Engineer: The target is an NTF2 fold immunity protein domain-containing protein from Streptococcus.

Target sequence: MKINHFLNFSLDISETKERYLTEKNEEIIEELCQVLVEHSKIESDIFLKHQEINTYKKENNLPTHQTIPGEMELFDEFKEKLTPLAQKHLTDNCYKRGFSASFGSPGTYDFVLEPCRVKFIMKSKAKMFLEFSYGNDFWYHKQFIVKLTESDWKIDKISYRYGSNDDSLHVSRF

Starting minibinder: MKKKRYYVVAYLQNRDGKLSVGYGIMDFPEDDNEDEMLEQIKKEIKKTRSSPDVMSFGSEFLEDVN

In silico complex, binder last:
Amino acid sequence: MKINHFLNFSLDISETKERYLTEKNEEIIEELCQVLVEHSKIESDIFLKHQEINTYKKENNLPTHQTIPGEMELFDEFKEKLTPLAQKHLTDNCYKRGFSASFGSPGTYDFVLEPCRVKFIMKSKAKMFLEFSYGNDFWYHKQFIVKLTESDWKIDKISYRYGSNDDSLHVSRF
Amino acid sequence: MKKKRYYVVAYLQNRDGKLSVGYGIMDFPEDDNEDEMLEQIKKEIKKTRSSPDVMSFGSEFLEDVN
């Protein structure tokens, strides 16, 4: 497994039972990271197309928040490109919480392309917990519950928390 | 409840001072004022972008949603 092709991070396995520190489970972690990288690529591509629209607005003295033809279609394109990724990699529960409502820069999962810390916790054969910590002092945390469905490991829940002052998890969208 | 659909651009700053921008389509209750819209924008950003501070936003009405 070549996790380091996609990431510049450390992996904390201190809370995972030794029997789950397997090559297969490392492949599943790498697949999750690849899903986040693909989301980042899709969002970045949409953002760049939108920047062309913003350039046109500037050249024509239009306010940034004023829509022009072609702009709303970028939101349709974003949804269309993310839909197969979401259908393949999200449980029905996670999928129904939504995705593709917004795009921007930095992208939602761009943290996976930068230095981060990943905590991996697996205490049963059918459930993984992954937490990515990033930003200065690793203040930002994005958490993934990944579950074995009938045939595939899928993201079941995405949550976030901050540093030391927010002990509760808040549900996030893909 | 009757809602209004808006195109939204939000200009953001995170805890580290880094600037960012987000674009979205959002539905707001018909009688929301600007402060109520800002609070909903902040909640949406938290769901996707790790809770940066919203420095300002712009919006344009698109359509009514029933």

Analyst: All structures and binding outcomes here are computed predictions, not measurements.

Engineer: Binder Gly58, in strand 3, grazes target His65. Is binding up, down or flat after G58V?

Analyst: Flat, by prediction. Valine rests against target His65, apparently adding little, so the starting design stays.

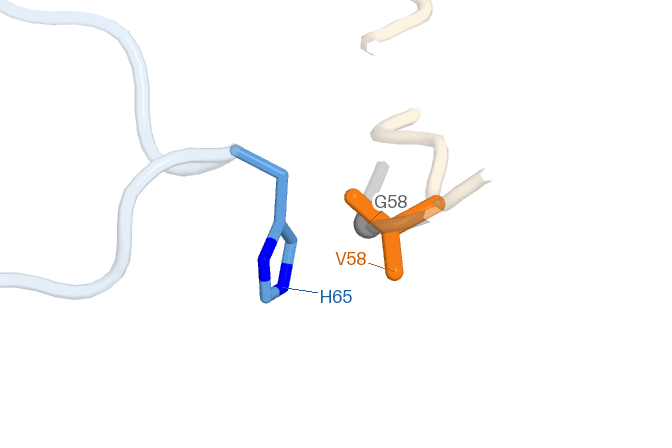
G58V beside target His65, with the old side chain gray, the new one orange and target residues blue. These views use one predicted model apiece and draw its polar contacts as dashes; the text goes by what most predictions agree on, which may be fewer bonds.

Engineer: Binder loop residue Arg15 lies against target Trp139, and its backbone hydrogen-bonds to target Tyr140. Is the R15K mutant stronger or weaker than the best design so far?

Analyst: Neither; it is predicted to bind equivalently. Lysine keeps both contacts and also leans on target Tyr140, so another long, positive side chain seems to serve. Arginine stays.

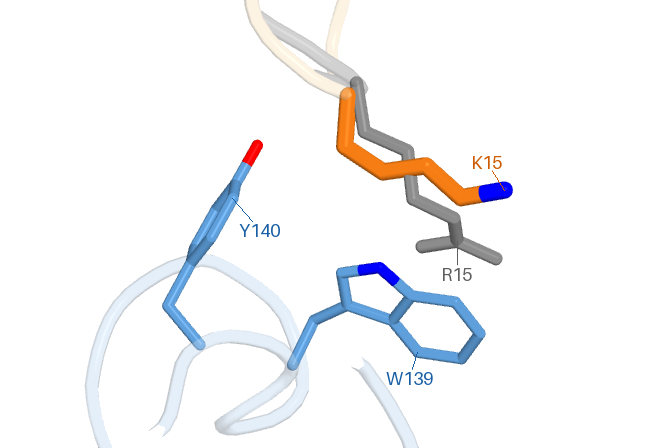
R15K with target Trp139 and Tyr140.

Engineer: Binder loop residue Ser50 hydrogen-bonds to target Tyr134, touches Tyr140 and bonds to Tyr162 through its backbone. Is the binder improved by S50T?

Analyst: It appears not; predicted binding worsens. Threonine keeps only the backbone bond, and binder Glu44 loses its salt bridge to target Arg173. The extra methyl may fit poorly among the tyrosines.

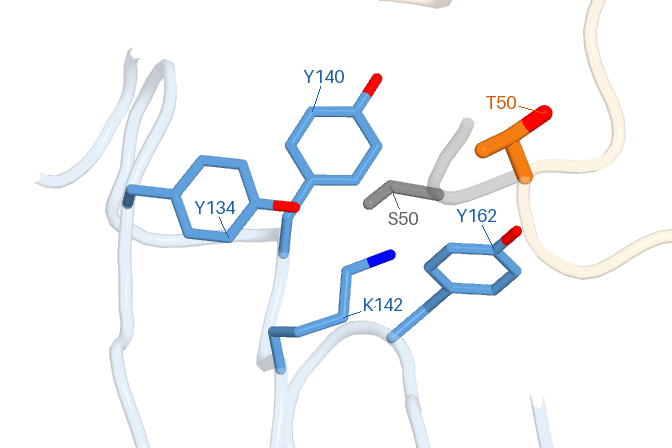
S50T with target Tyr134, Tyr140, Lys142 and Tyr162.

Engineer: In that loop, binder Arg49 forms a salt bridge with target Glu43, touches Gly104 and hydrogen-bonds to the Pro106 backbone. Does R49H disrupt association?

Analyst: No, modelled association is about the same. Histidine instead hydrogen-bonds to target Ser102 and Thr108 and meets Phe103, which may offset the lost bridge. The mutation is not kept.

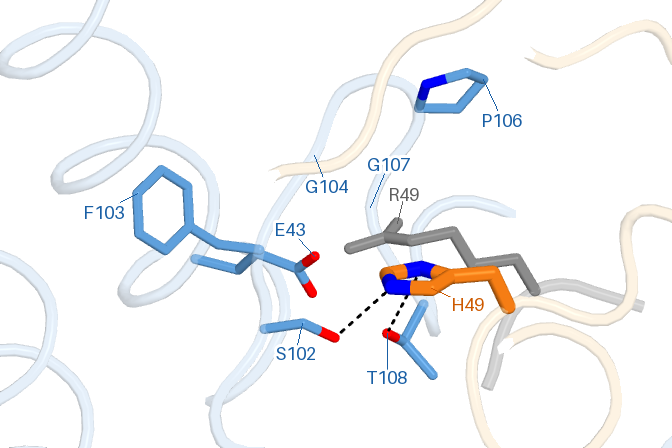
R49H with target Glu43, Ser102, Phe103, Pro106 and Thr108.

Engineer: Binder Tyr23, in strand 2, sits against target Phe47, His50 and Phe103, hydrogen-bonds to Asn54 and pairs backbones with Phe103. Is the Y23M mutant an improvement over the best design so far?

Analyst: No, it is predicted to be on par. Methionine preserves the packing and backbone pairing, suggesting that the bond to target Asn54 is dispensable. Tyrosine stays.

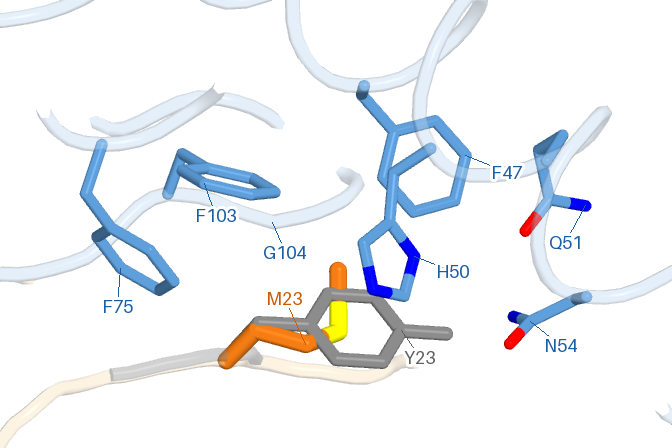
Y23M with target Phe47, His50, Asn54 and Phe103.

Engineer: Binder Tyr7, in strand 1, hydrogen-bonds to target His50 and Glu71 and nestles among His65, Thr67, Glu71, Met72 and Phe75. Up, down or flat after Y7D?

Analyst: Down sharply, in the prediction. Aspartate hydrogen-bonds to target Thr67 but loses the ring's packing, and its negative charge probably repels nearby target Glu71.

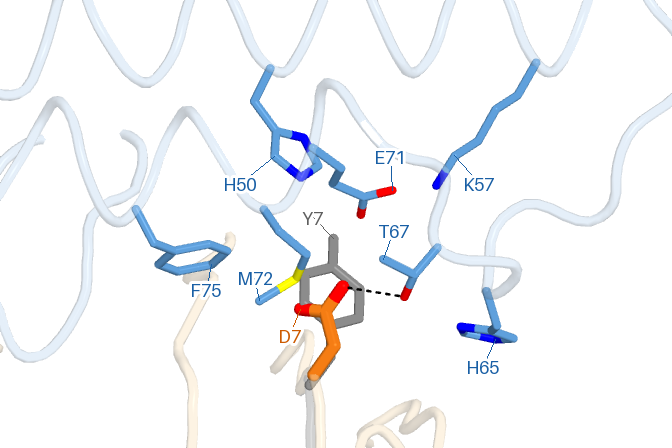
Y7D with target His50, Thr67, Glu71, Met72 and Phe75.

Engineer: Binder Gly22, in strand 2, brushes target Phe103 and Gly104. Does G22S make a stronger binder or a weaker one?

Analyst: A far weaker one is predicted. No reliable bound arrangement emerges, so contacts cannot explain it. Perhaps the hydroxyl lacks room or a bonding partner.

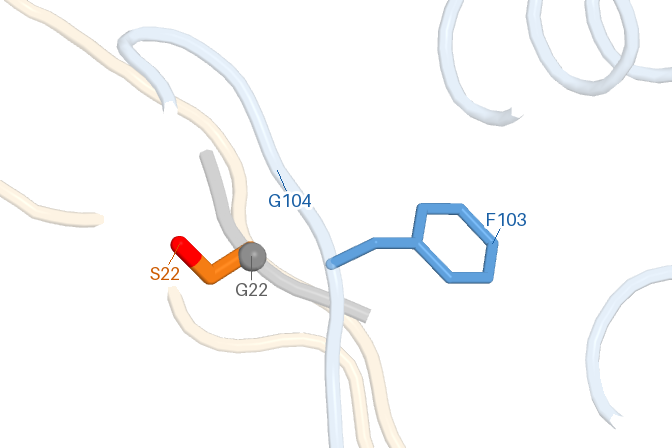
G22S laid onto the earlier design's pose, with target Phe103 and Gly104.

Engineer: Y7E/T48L replaces that well-packed binder Tyr7 along with Thr48 in the binder's helix, which skims target Ser102, Thr108, Lys142 and Ser172. Is the binder improved?

Analyst: It appears not; computed binding worsens greatly. The binder shifts, glutamate touches only target Met72, and leucine finds no lasting contact. Losing the ring is a plausible cause, given Y7D, but T48L's share is unknown.

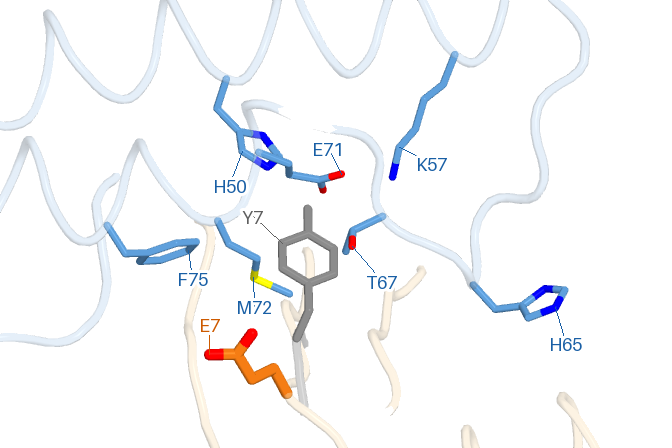
Y7E with target His50, Glu71, Met72 and Phe75.

Engineer: Back to binder Arg15, which contacts target Trp139 and Tyr140. Does R15W disrupt association?

Analyst: Yes, predicted association is severely disrupted. Tryptophan lies against target Asn136 and Tyr140, without the Trp139 contact or the backbone bond, and binder Asp16 stops packing against target Asn136. Since lysine is tolerated, this position may need flexibility or positive charge.

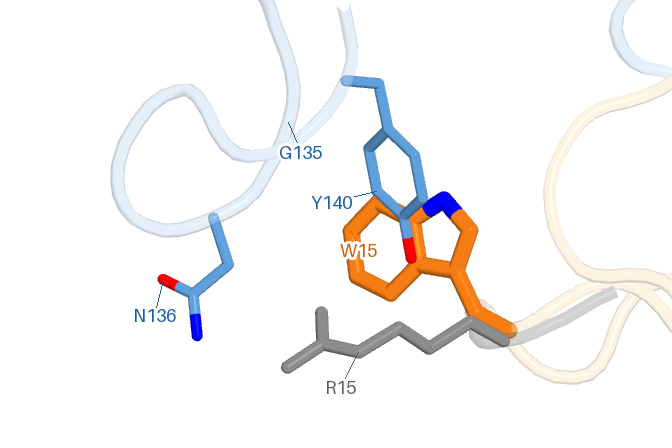
R15W with target Gly135, Asn136 and Tyr140, the old binder laid onto the new pose.

Engineer: Binder Gly22 makes only light contact with target Phe103 and Gly104. Is the G22A mutant an improvement over the best design so far?

Analyst: Yes, a predicted improvement, and it is carried forward. Alanine's contact is similarly light, while binder Ser20 now meets target Pro106. A methyl may steady the strand without the burden of serine's polar hydroxyl.

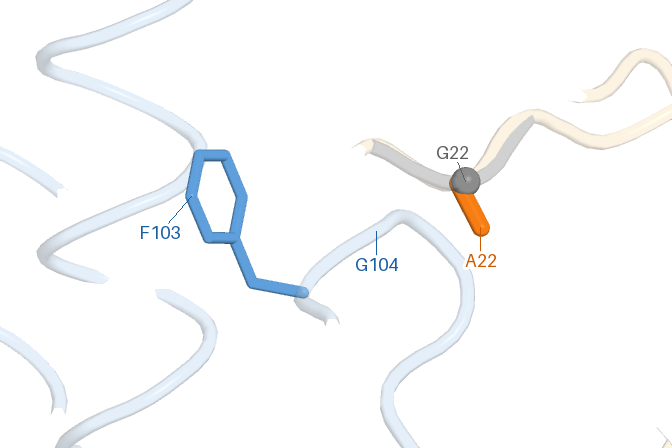
G22A with target Phe103 and Gly104.

Engineer: Binder loop residue Pro52 rests on target Tyr162. Up, down or flat after adding P52W?

Analyst: Up, by prediction, so it joins G22A. Tryptophan reaches target Pro106 instead. Binder Ser20 trades its contact there for a hydrogen bond to the target's Ser105 backbone, though binder Arg15 loses a salt bridge to target Asp137. The broad ring may cover the target's proline better.

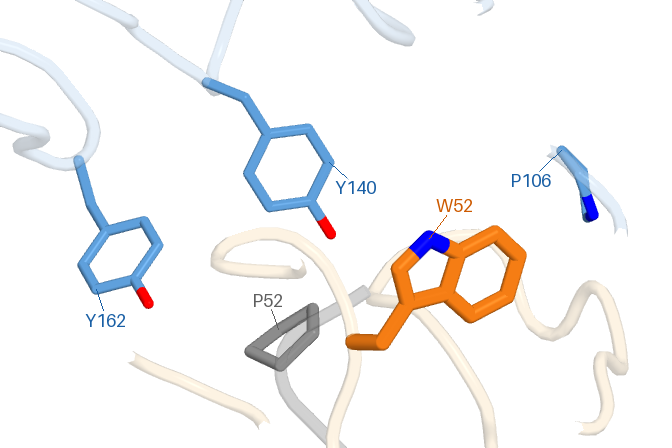
P52W with target Pro106, Tyr140 and Tyr162.

Engineer: In the binder's loops, Asp16 touches and hydrogen-bonds to target Asn136, while Arg49 engages target Glu43, Phe103 and Pro106. Is the D16S/R49K mutant stronger or weaker than the best design so far?

Analyst: Much weaker, as modelled. The binder cannot be placed with confidence. Shorter side chains might miss their polar partners, but neither mutation can be blamed individually.

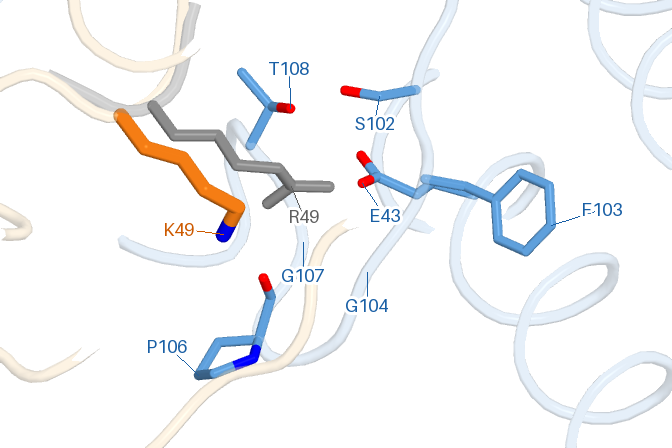
R49K laid onto the earlier design's pose, with target Glu43, Phe103 and Pro106.

Engineer: Binder Ile25, in strand 2, presses against target Met72 and Phe75. Does I25K disrupt association?

Analyst: Yes, modelled association is badly disrupted. The binder sits differently, and lysine has no stable target contact. That hydrophobic patch probably resists a buried charge.

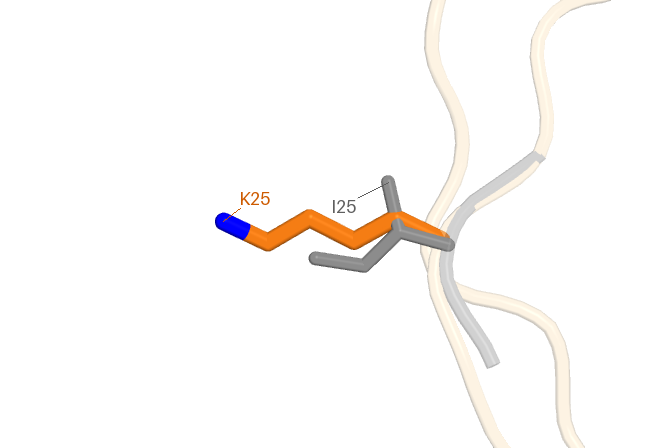
I25K, with the old binder laid onto the new pose and no target residue close enough to draw.

Engineer: Ile45, in the binder's helix, has no consistent target contact, and binder Gly58 grazes target His65. Does I45L/G58V disrupt association?

Analyst: No, predicted association is promoted, and both mutations are kept. Leucine brushes target Ser102, while valine and binder Glu60 pack against target His65. G58V alone is neutral in the starting design, so the gain could reflect leucine, the pairing or the changed background.

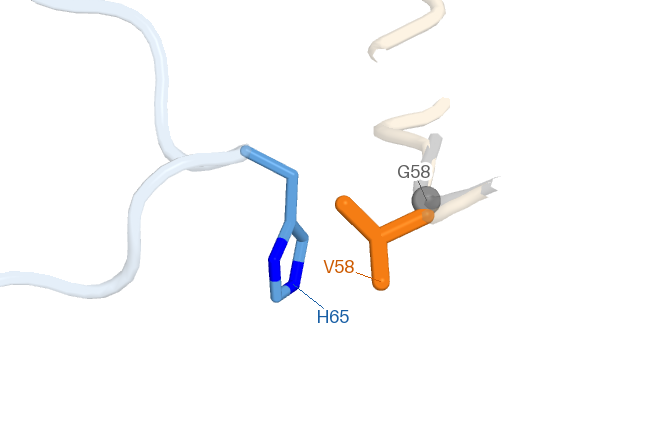
G58V in the double mutant, with target His65.

Engineer: Binder Tyr11, in strand 1, just reaches target Thr64. Is the Y11L mutant an improvement over the best design so far?

Analyst: No, computed binding is on par. Leucine makes no regular target contact, suggesting that this position contributes little. Tyrosine stays.

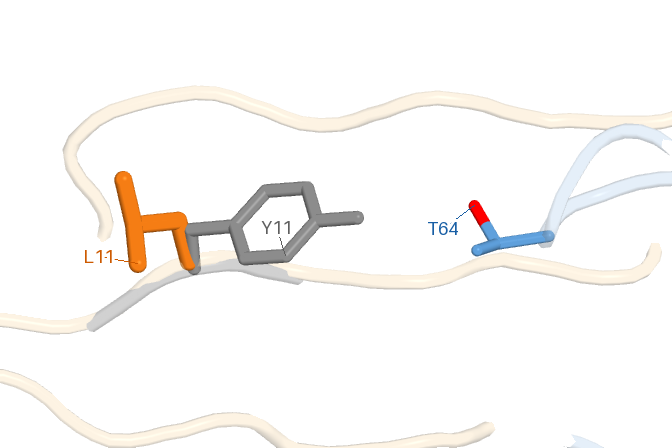
Y11L with target Thr64.

Engineer: Binder Ser50 now hydrogen-bonds to target Lys142, touches Tyr160 and keeps its backbone bond to Tyr162. Up, down or flat after S50Y?

Analyst: Down, in the prediction. Tyrosine contacts target Tyr134, Tyr140, His141, Lys142, Tyr160 and Tyr162, yet binder Thr48 and Ser51 lose contacts. As with threonine, extra bulk may unsettle the surrounding interface.

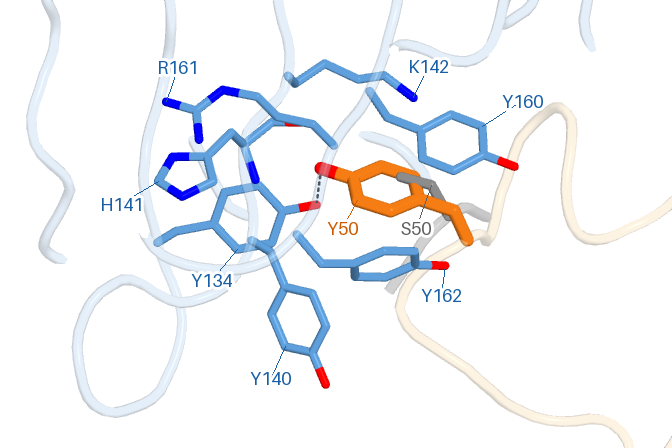
S50Y with target Tyr134, Tyr140, His141, Lys142, Tyr160 and Tyr162.

Engineer: Which design ranks best overall?

Analyst: The G22A/I45L/P52W/G58V mutant, predicted to bind far better than the start, with a confidently modelled interface.

Its sequence: MKKKRYYVVAYLQNRDGKLSVAYGIMDFPEDDNEDEMLEQIKKELKKTRSSWDVMSFVSEFLEDVN

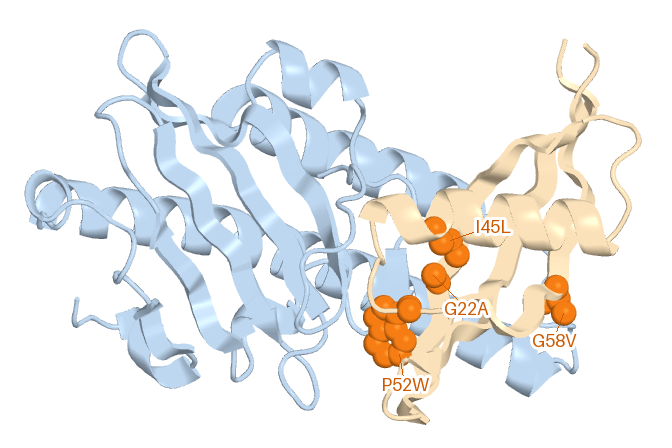
The final complex, with the target pale blue, the binder pale orange and side chains that differ from the start as orange spheres.

Engineer: What does this target want from a binder?

Analyst: The predictions favor a binder strand whose Val21 and Tyr23 pair backbones with target Ser105 and Phe103, plus an aromatic Tyr7 and hydrophobic Ile25 covering target Met72 and Phe75. On the binder, they favor alanine at 22, tyrosine or methionine at 23, arginine or lysine at 15, a small serine at 50, tryptophan at 52, and Leu45 together with Val58. Binder position 49 accepts arginine or histidine.

They disfavor an acid at binder position 7, lysine at 25, serine at 22, tryptophan at 15, the D16S/R49K pair, and extra bulk at 50, even when that side chain makes more contacts.